Binder design against nucleoid-associated protein JO146_09160

The site on nucleoid-associated protein JO146_09160 posed a problem of mixed chemistry. Its helices presented greasy methionine, leucine and phenylalanine side chains among polar glutamines, so a binder had to cover the former without depriving the latter of hydrogen bonds. All structures and binding effects here were computed, not measured, and may be mistaken.

Target sequence: MMNQAHLLAQFKKMQAEMQKAQEELANTVVSGTAAGGAVTVEVTCDQRVKRVHIGKDAVDPDDVETLEDLITVAVNDALGKANEASQKRMGSVTGGMKLPGLM

Starting minibinder, 94 residues: DEEFLLEMEKIAKEVENKDFTYKEYLELFEKLFKILIKAISELEGVSEEELEELFKEQFEQMKEQIKNPILAKQYGIIFYKFAAKVIRELMENN

Structure prediction before any mutation:
Amino acid sequence: MMNQAHLLAQFKKMQAEMQKAQEELANTVVSGTAAGGAVTVEVTCDQRVKRVHIGKDAVDPDDVETLEDLITVAVNDALGKANEASQKRMGSVTGGMKLPGLM
Amino acid sequence: DEEFLLEMEKIAKEVENKDFTYKEYLELFEKLFKILIKAISELEGVSEEELEELFKEQFEQMKEQIKNPILAKQYGIIFYKFAAKVIRELMENN
């Protein structure tokens, strides 16, 4: 009871750090590639696609399936990197919290 | 009271072991918040209604953040760890 202001401040601090982390992730871009960069996909770390780039050498009208596979690989590579970055950044939110008498 | 921590841990393990829809993550988050409020109320002798009003703005802001379903799981885990730490601290002071 007498520490209600302390509990509220801890909650506000956790909230502020989560908000900061989310904003940083939304503004951080990672890229995934396939076939040495023949297809490149850029995503934000909260997984919004920013750009897809397809090199002319990756386009063969008689073999669309290979391009589809390359796009799939590049998207999954980008999403994997975004997921790793988001897990690491969000994990640091709890690592920055200190409770009185604990750490 | 260890019962609150065990109930919260059960919820957290369910979140780690399967994918939920956005609506399900929101429901789990609200459940964790209610458990935290109930635990603080019991340990500090403050009504649940008073505590809900005290934390209302922050809880609503967290619900807005969870509307990003890609991050919802991570938000739930962070909140679980925060709530568990708060409950343990209060138990040590009582």
């Amino acid at each position: 009871m007498m520490n209600q202001a302390h509990l509220l401040a801890q909650f506000k601090k956790m909230q502020a750090e989560m908000q900061k982390a989310q904003e940083e992730l939304a503004n951080t871009v990672v890229s995934g590639t396939a076939a040495g960069g023949a297809v490149t996909v850029e995503v934000t770390c909260d997984q919004r696609v920013k750009r897809v780039h397809i090199g002319k050498d990756a386009v063969d009208p008689d073999d669309v399936e290979t391009l589809e596979d390359l796009i799939t690989v590049a998207v999954n590579d980008a999403l994997g990197k975004a997921n790793e970055a988001s897990q690491k950044r969000m994990g640091s939110v709890t690592g920055g919290m200190k409770l009185p008498g604990l750490m | 009271d260890e019962e609150f921590l065990l109930e919260m841990e059960k919820i957290a393990k369910e979140v780690e072991n399967k994918d939920f829809t956005y609506k399900e993550y929101l429901e789990l988050f609200e459940k964790l918040f209610k458990i935290l409020i109930k635990a603080i109320s019991e340990l500090e002798g403050v009504s649940e209604e008073e505590l809900e009003e005290l934390f209302k703005e922050q809880f609503e802001q967290m619900k807005e953040q969870i509307k990003n379903p890609i991050l919802a799981k991570q938000y739930g885990i962070i909140f679980y760890k925060f709530a568990a730490k708060v409950i343990r601290e209060l138990m040590e002071n009582n």

Substitutions were always in the binder, and each mutant was built from the best design so far, initially the starting one.

1. F59L/I78W/F82L changed helices 3 and 4. F59 had grazed target F11, I78 had nestled among target M14, M18, M90, V93 and T94, and F82 had covered target Q10, F11 and M14. Next to the starting design, the mutant was predicted to bind far worse. W78 kept only target M14 and T94, L82 made glancing contacts, and L59 had no steady partner. Poorer coverage of the hydrophobic patch probably contributed.

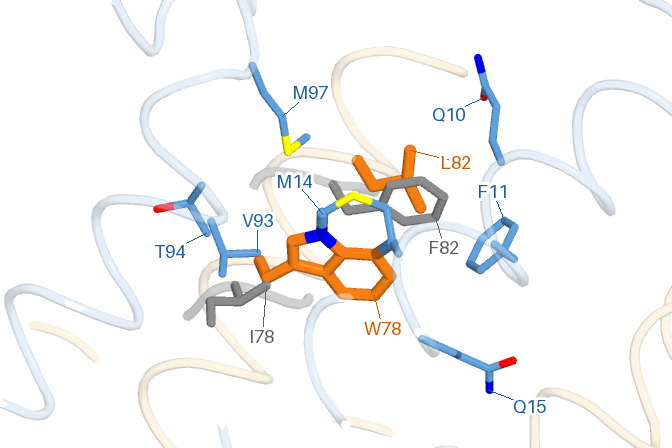
I78W and F82L near target F11, M14 and T94, with old side chains gray, new ones orange and target residues blue. Here and below, any dashes link polar atoms that lie close in one sampled model; the description keeps to bonds found in a majority of the models.

2. I40F/I78W replaced the helix 2 isoleucine touching target L7 and the helix 4 isoleucine among the target's methionines. According to the structural model, this decreased binding. F40 spread across target M2, N3, Q4 and L7, while W78 reached target F11 but lost M90 and V93. The indole may have been too bulky to sit where isoleucine had.

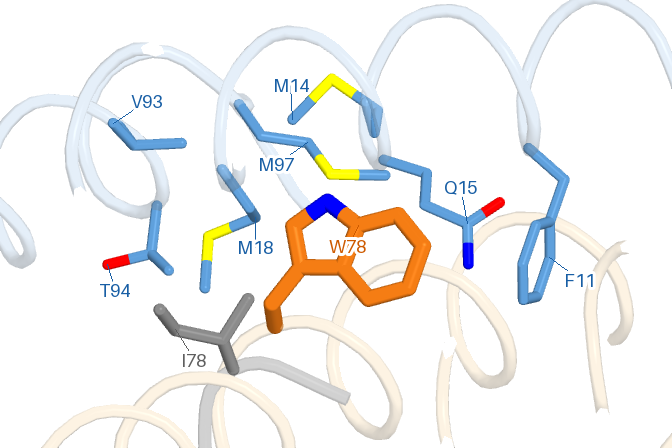
I78W near target F11, M14, M18 and T94.

3. F55W/Q58W/I78F altered F55, which lay against target L7, L8 and F11, Q58, beside target F11 and K12, and again I78. The predicted consequence was greatly weakened binding. The model could not place the binder reliably, leaving no contacts to interpret. Enlarging all these side chains together may have crowded the interface.

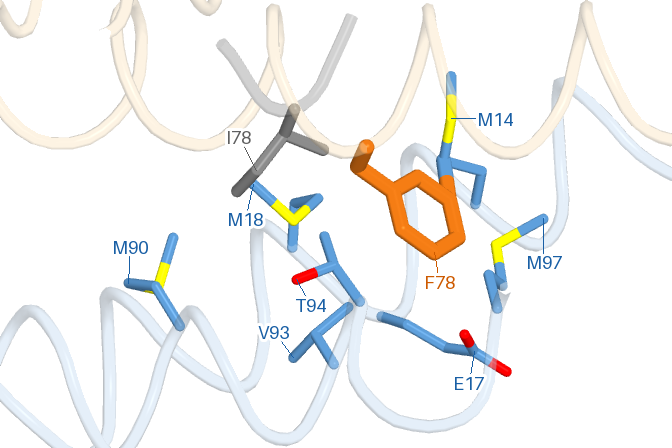
I78F near target M14, M18, M90 and V93.

4. F55L/I78V shrank the side chains facing target L7, L8 and F11 and the target's methionine cluster. Predicted binding stayed about where it was, and the pair was not adopted. L55 retained the phenylalanine's partners, and V78 held target M18, M90 and T94 but released M14 and V93. Smaller aliphatic groups apparently sufficed.

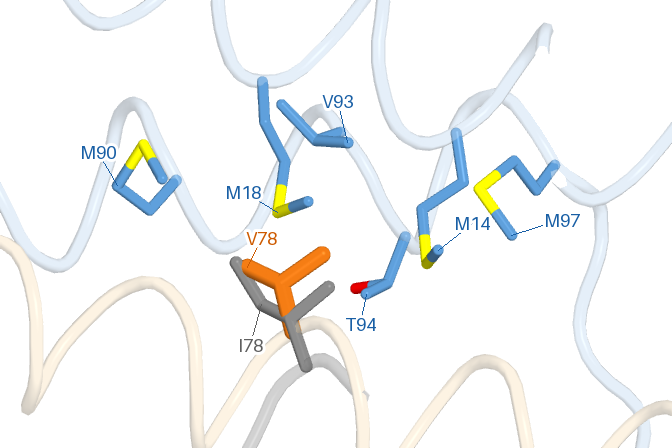
I78V near target M18, M90 and T94.

5. F29L/I70H/L71M changed F29, which had no steady target contact, and the start of helix 4, where I70 touched target Q47 and L71 touched target Q22. The mutant was predicted to bind far better than the starting design and became the best design so far. H70 met target D46 and Q47 and hydrogen-bonded to S86, M71 reached target Q22, L25, D46 and M90, and L29 stayed off the interface. Imidazole plausibly suited this polar edge, and flexible methionine the greasy surface beside it, although no substitution was tested alone.

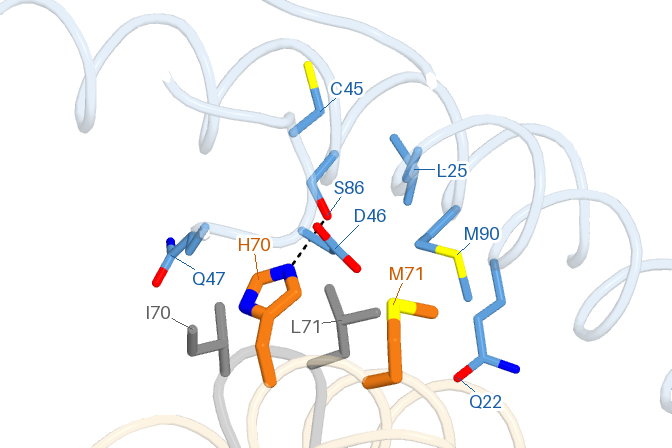
L71M and I70H near target Q22, L25, D46, S86 and M90.

6. F55L/I78V was tried on this new background, where F55 touched only target L7 and L8, and I78 touched target M14, M18, M90 and T94. In the structural model binding increased, and both substitutions were carried forward. L55 recovered target F11, V78 traded target M14 for V93, and binder E50 gained a hydrogen bond to target Q4. The previously neutral pair perhaps let the helices settle better once the earlier substitutions were present.

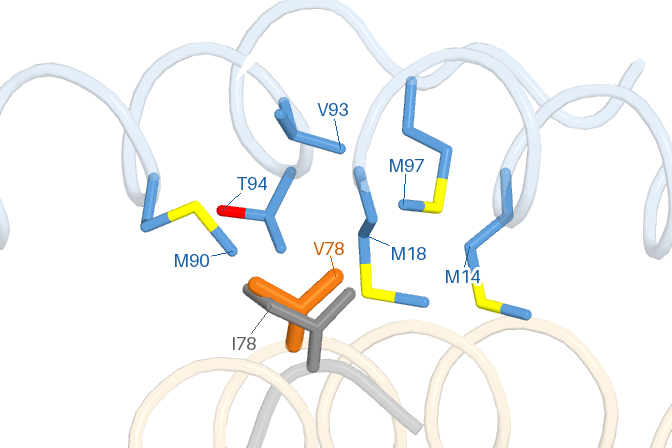
I78V near target M18, M90, V93 and T94.

7. Y75F/F79V/K81D lay in helix 4. Y75 had contacted target M18, Q22 and M90 and hydrogen-bonded to the target's Q19 backbone, F79 had covered target F11 and M14, and K81 had touched target T94. The computed consequence was weakened binding. F75 lost the hydrogen bond, D81 still met target T94, and V79 only brushed target M18. Valine was probably too short to replace the ring.

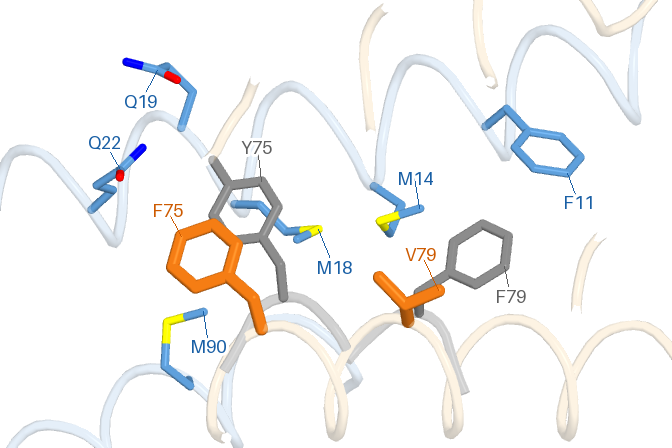
Y75F and F79V near target F11, M14, M18 and Q19.

8. Q58T/Q61K/Q74L replaced Q58, which contacted target F11 and K12 and hydrogen-bonded to Q15, Q61, which grazed target Q15, and Q74, which touched target M90. Predicted binding held about steady, and none was kept. T58 retained its neighbors without the hydrogen bond, K61 had no steady partner, and L74 added target S86. These glutamines seemed replaceable.

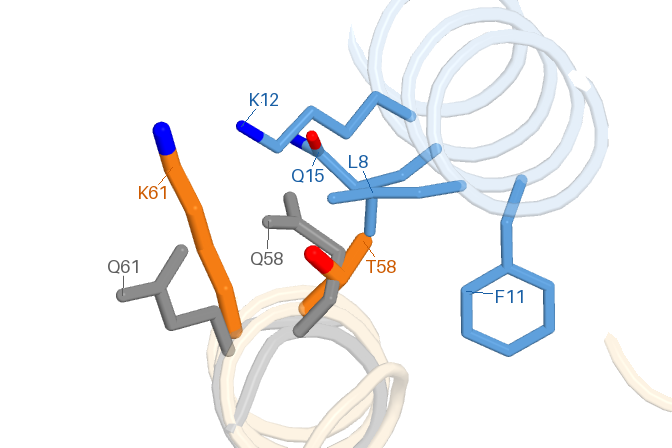
Q58T and Q61K near target F11, K12 and Q15.

9. L36F/Y75F/N93H changed L36, which lacked a steady partner, Y75, with its bond to the target's Q19 backbone, and N93, beside target M103. The mutant was predicted to bind about as well as the best design so far, which stayed in place. F36 skimmed target L7, F75 kept target M18 and Q22, and H93 remained by target M103. The tyrosine hydroxyl appeared dispensable in this combination.

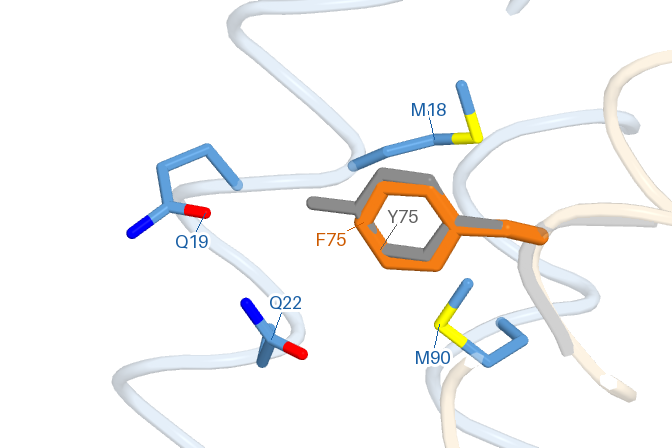
Y75F near target M18, Q19, Q22 and M90.

10. E50D/F79K/F82Y altered E50, hydrogen-bonded to target Q4, and the phenylalanines over target F11 and M14, of which F82 also reached target Q10, M97 and L99. According to the model, binding decreased sharply. The shorter D50 lost its bond, and K79 lay against target M14 and M18. Y82 hydrogen-bonded to the backbone of target Q10 and F11 but lost M97 and L99. Bringing a charge and a hydroxyl into a greasy patch was probably costly.

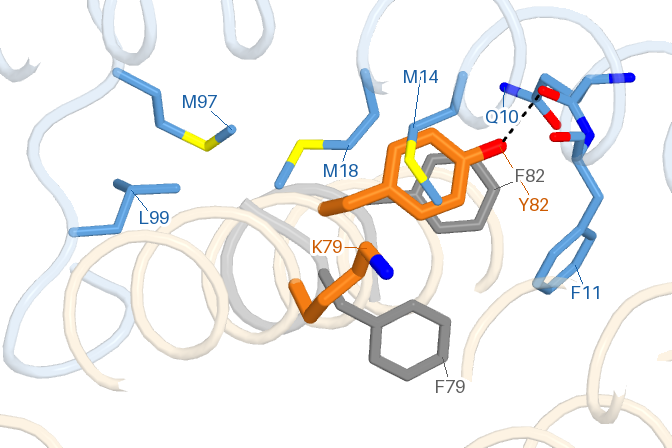
F82Y and F79K near target F11, M14, M97 and L99.

11. L55W/K67T/L90W replaced L55, against target L7, L8 and F11, loop residue K67, whose backbone bonded to target Q22, and L90, against target M2. The expected consequence was much weaker binding. W55 and T67 both added hydrogen bonds, but W90 scarcely reached target M2, and binder E50 and L54 lost target Q4. Tryptophan at 55 may have displaced its helix 3 neighbors.

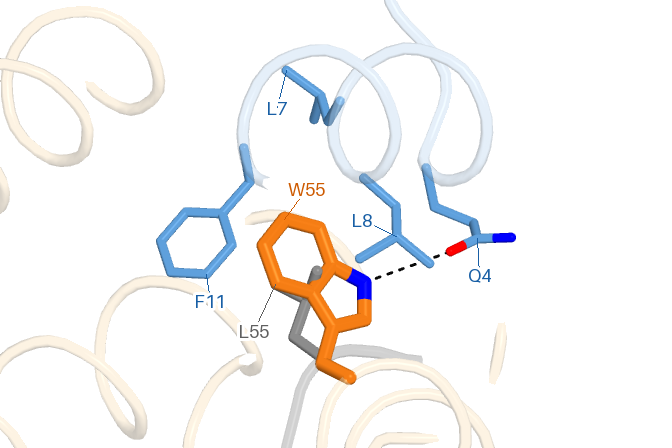
L55W near target Q4, L7, L8 and F11.

12. Q58T/Q74L revisited the glutamines facing target Q15 and M90, this time leaving binder Q61 alone. Modelled binding stayed put, and the pair was set aside. T58 again lacked the bond to target Q15, and L74 touched target S86 and M90. That bond was either worth little or offset by the leucine.

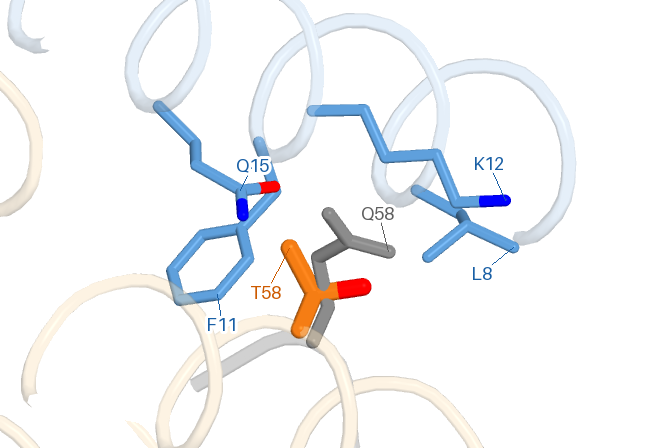
Q58T near target F11, K12 and Q15.

13. Y75F/F79V changed the rings over target M18 and over target F11 and M14, leaving binder K81 intact. The mutant was predicted to bind far worse than the best design so far. F75 kept the tyrosine's nonpolar contacts, whereas V79 reached only target M18. Since mutant 9 had tolerated Y75F, F79V was the likelier cause. The contacts did not explain why mutant 7, with K81D as well, suffered less.

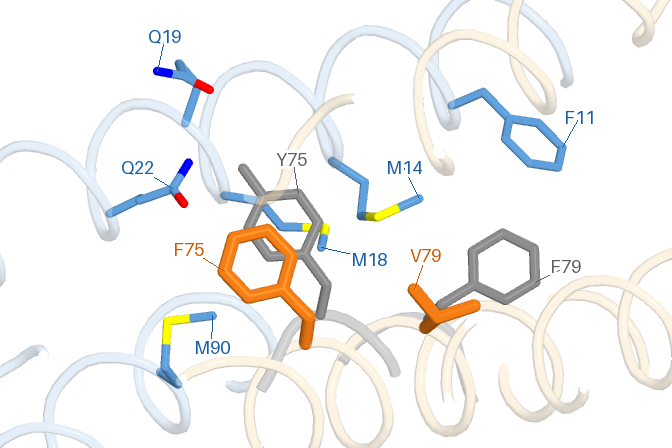
Y75F and F79V near target F11, M14, M18 and M90.

14. Q58V/Q65Y/F82I replaced Q58, bonded to target Q15, Q65, bonded to target Q19 and Q22, and F82, which spanned target Q10, F11, M14, M97 and L99. The model showed a large decrease in binding. The binder shifted, V58 lost its hydrogen bond, Y65 bonded only to the target's Q19 backbone, and I82 retained just target F11 and M14. Isoleucine probably could not bridge the target's helix and tail as the ring had.

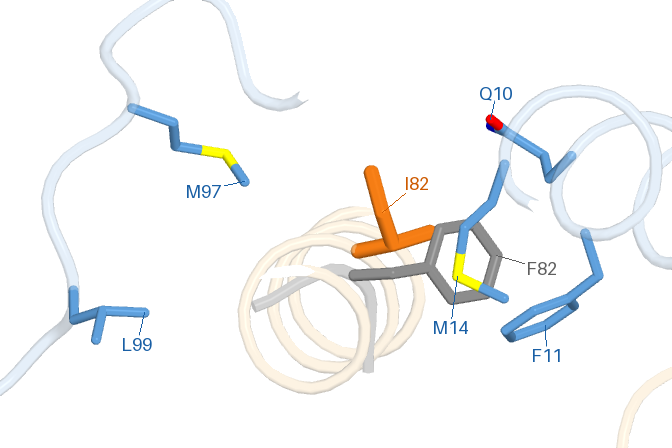
F82I near target F11, M14, M97 and L99.

15. M71Q/V78T put polar groups in place of M71, against target Q22, L25, D46 and M90, and V78, against target M18, M90, V93 and T94. The predicted consequence was severely weakened binding. Q71 merely grazed target Q22, T78 kept only target M18, and binder Q65 and K67 lost their backbone bonds to target Q22. The sizes were similar, so polarity was the likely problem.

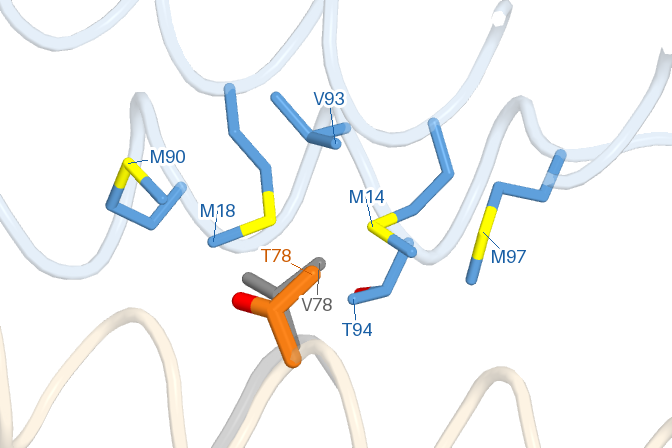
V78T near target M18, M90, V93 and T94.

16. E44R/V46L changed E44, bonded to the target's M2 backbone, and loop residue V46, which brushed target Q4. Computed binding hardly moved, and neither was adopted. R44 lost the bond, but both new residues touched target M2. This end of the target seemed indifferent even to a charge reversal.

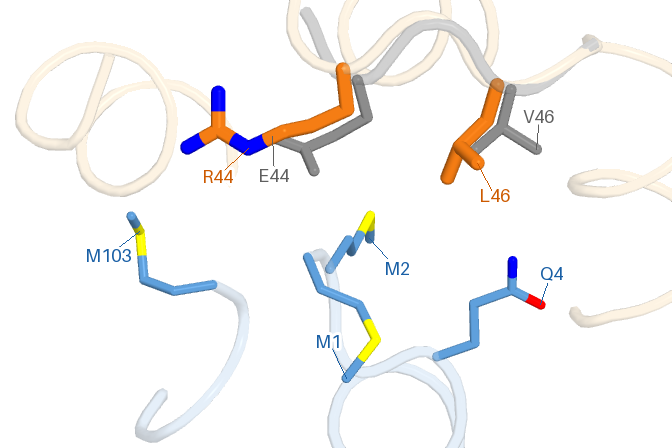
E44R and V46L near target M1, M2 and Q4.

17. L55I/Y75M altered the leucine against target L7, L8 and F11 and the tyrosine over target M18, Q22 and M90. The mutant was expected to bind far worse than the best design so far. I55 kept only target F11, and M75 lost target M90 and the bond to Q19. Branching nearer the backbone may have shortened the reach at 55, while methionine lacked a ring's broad face.

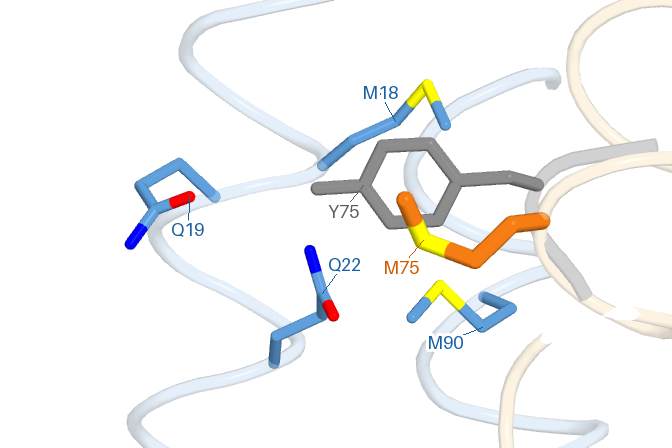
Y75M near target M18, Q19, Q22 and M90.

18. Q58T/H70R/M71Q replaced Q58, bonded to target Q15, H70, bonded to target S86, and M71, which reached target L25 and M90. According to the structural model, binding decreased. T58 behaved as before, R70 touched only target D46, and Q71 hydrogen-bonded to target Q22 but left L25 and M90. With Q58T tolerated earlier, the loss probably arose at 70 or 71.

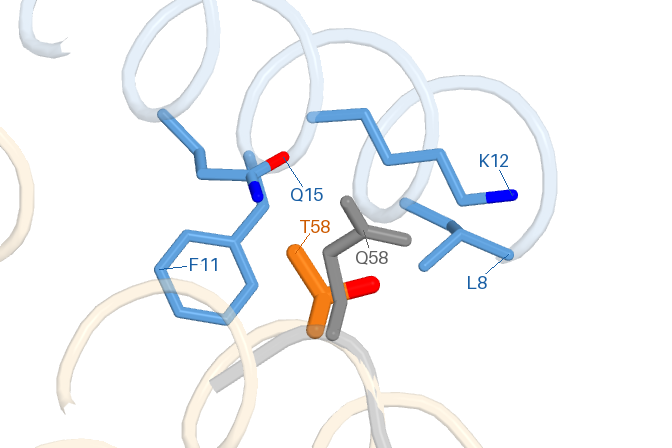
Q58T near target L8, F11, K12 and Q15.

19. E44R/L54F changed the glutamate bonded to the target's M2 backbone and the leucine against target Q4 and L8. The predicted consequence was preserved binding, and the pair was not kept. R44 had no steady partner, and F54 retained the leucine's contacts. This edge apparently had room for a ring but gained nothing from it.

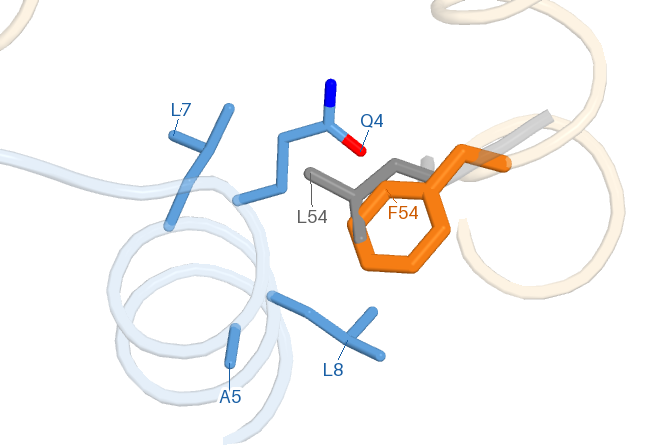
L54F near target Q4, L7 and L8.

The best design overall was mutant 6, which carried F29L/F55L/I70H/L71M/I78V and was predicted to bind far better than the start.

Final sequence: DEEFLLEMEKIAKEVENKDFTYKEYLELLEKLFKILIKAISELEGVSEEELEELLKEQFEQMKEQIKNPHMAKQYGIVFYKFAAKVIRELMENN

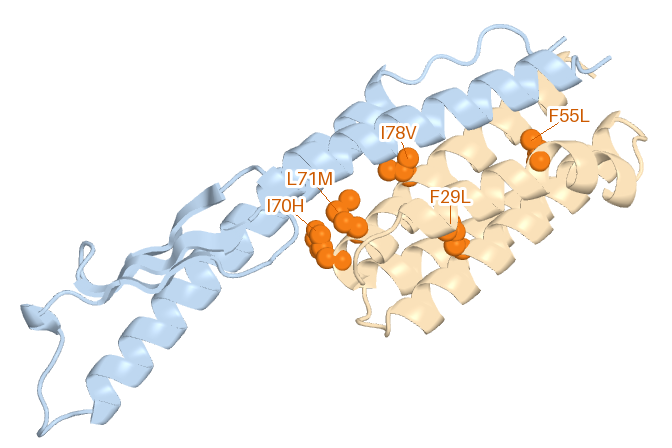
The final complex, with the target pale blue, the binder pale orange and side chains that differ from the start as orange spheres.

The predictions favored a fitted hydrophobic center, though every assignment rested on combined substitutions. Binder F79 and F82 covered target F11 and M14, an aromatic ring at 75 lay over target M18, a small aliphatic residue at 78 met target M18, M90 and V93, and leucine at 55 fitted target L7, L8 and F11. At the polar edge, the model favored binder H70 by target S86 and M71 reaching target L25 and M90, with binder Q65 and K67 bonded to target Q22. Binder positions 44, 54, 58, 61 and 74 tolerated some change. The predictions argued against tryptophan at 55, aromatics at 78, polar groups at 71, 78 or 79, and replacing either central phenylalanine.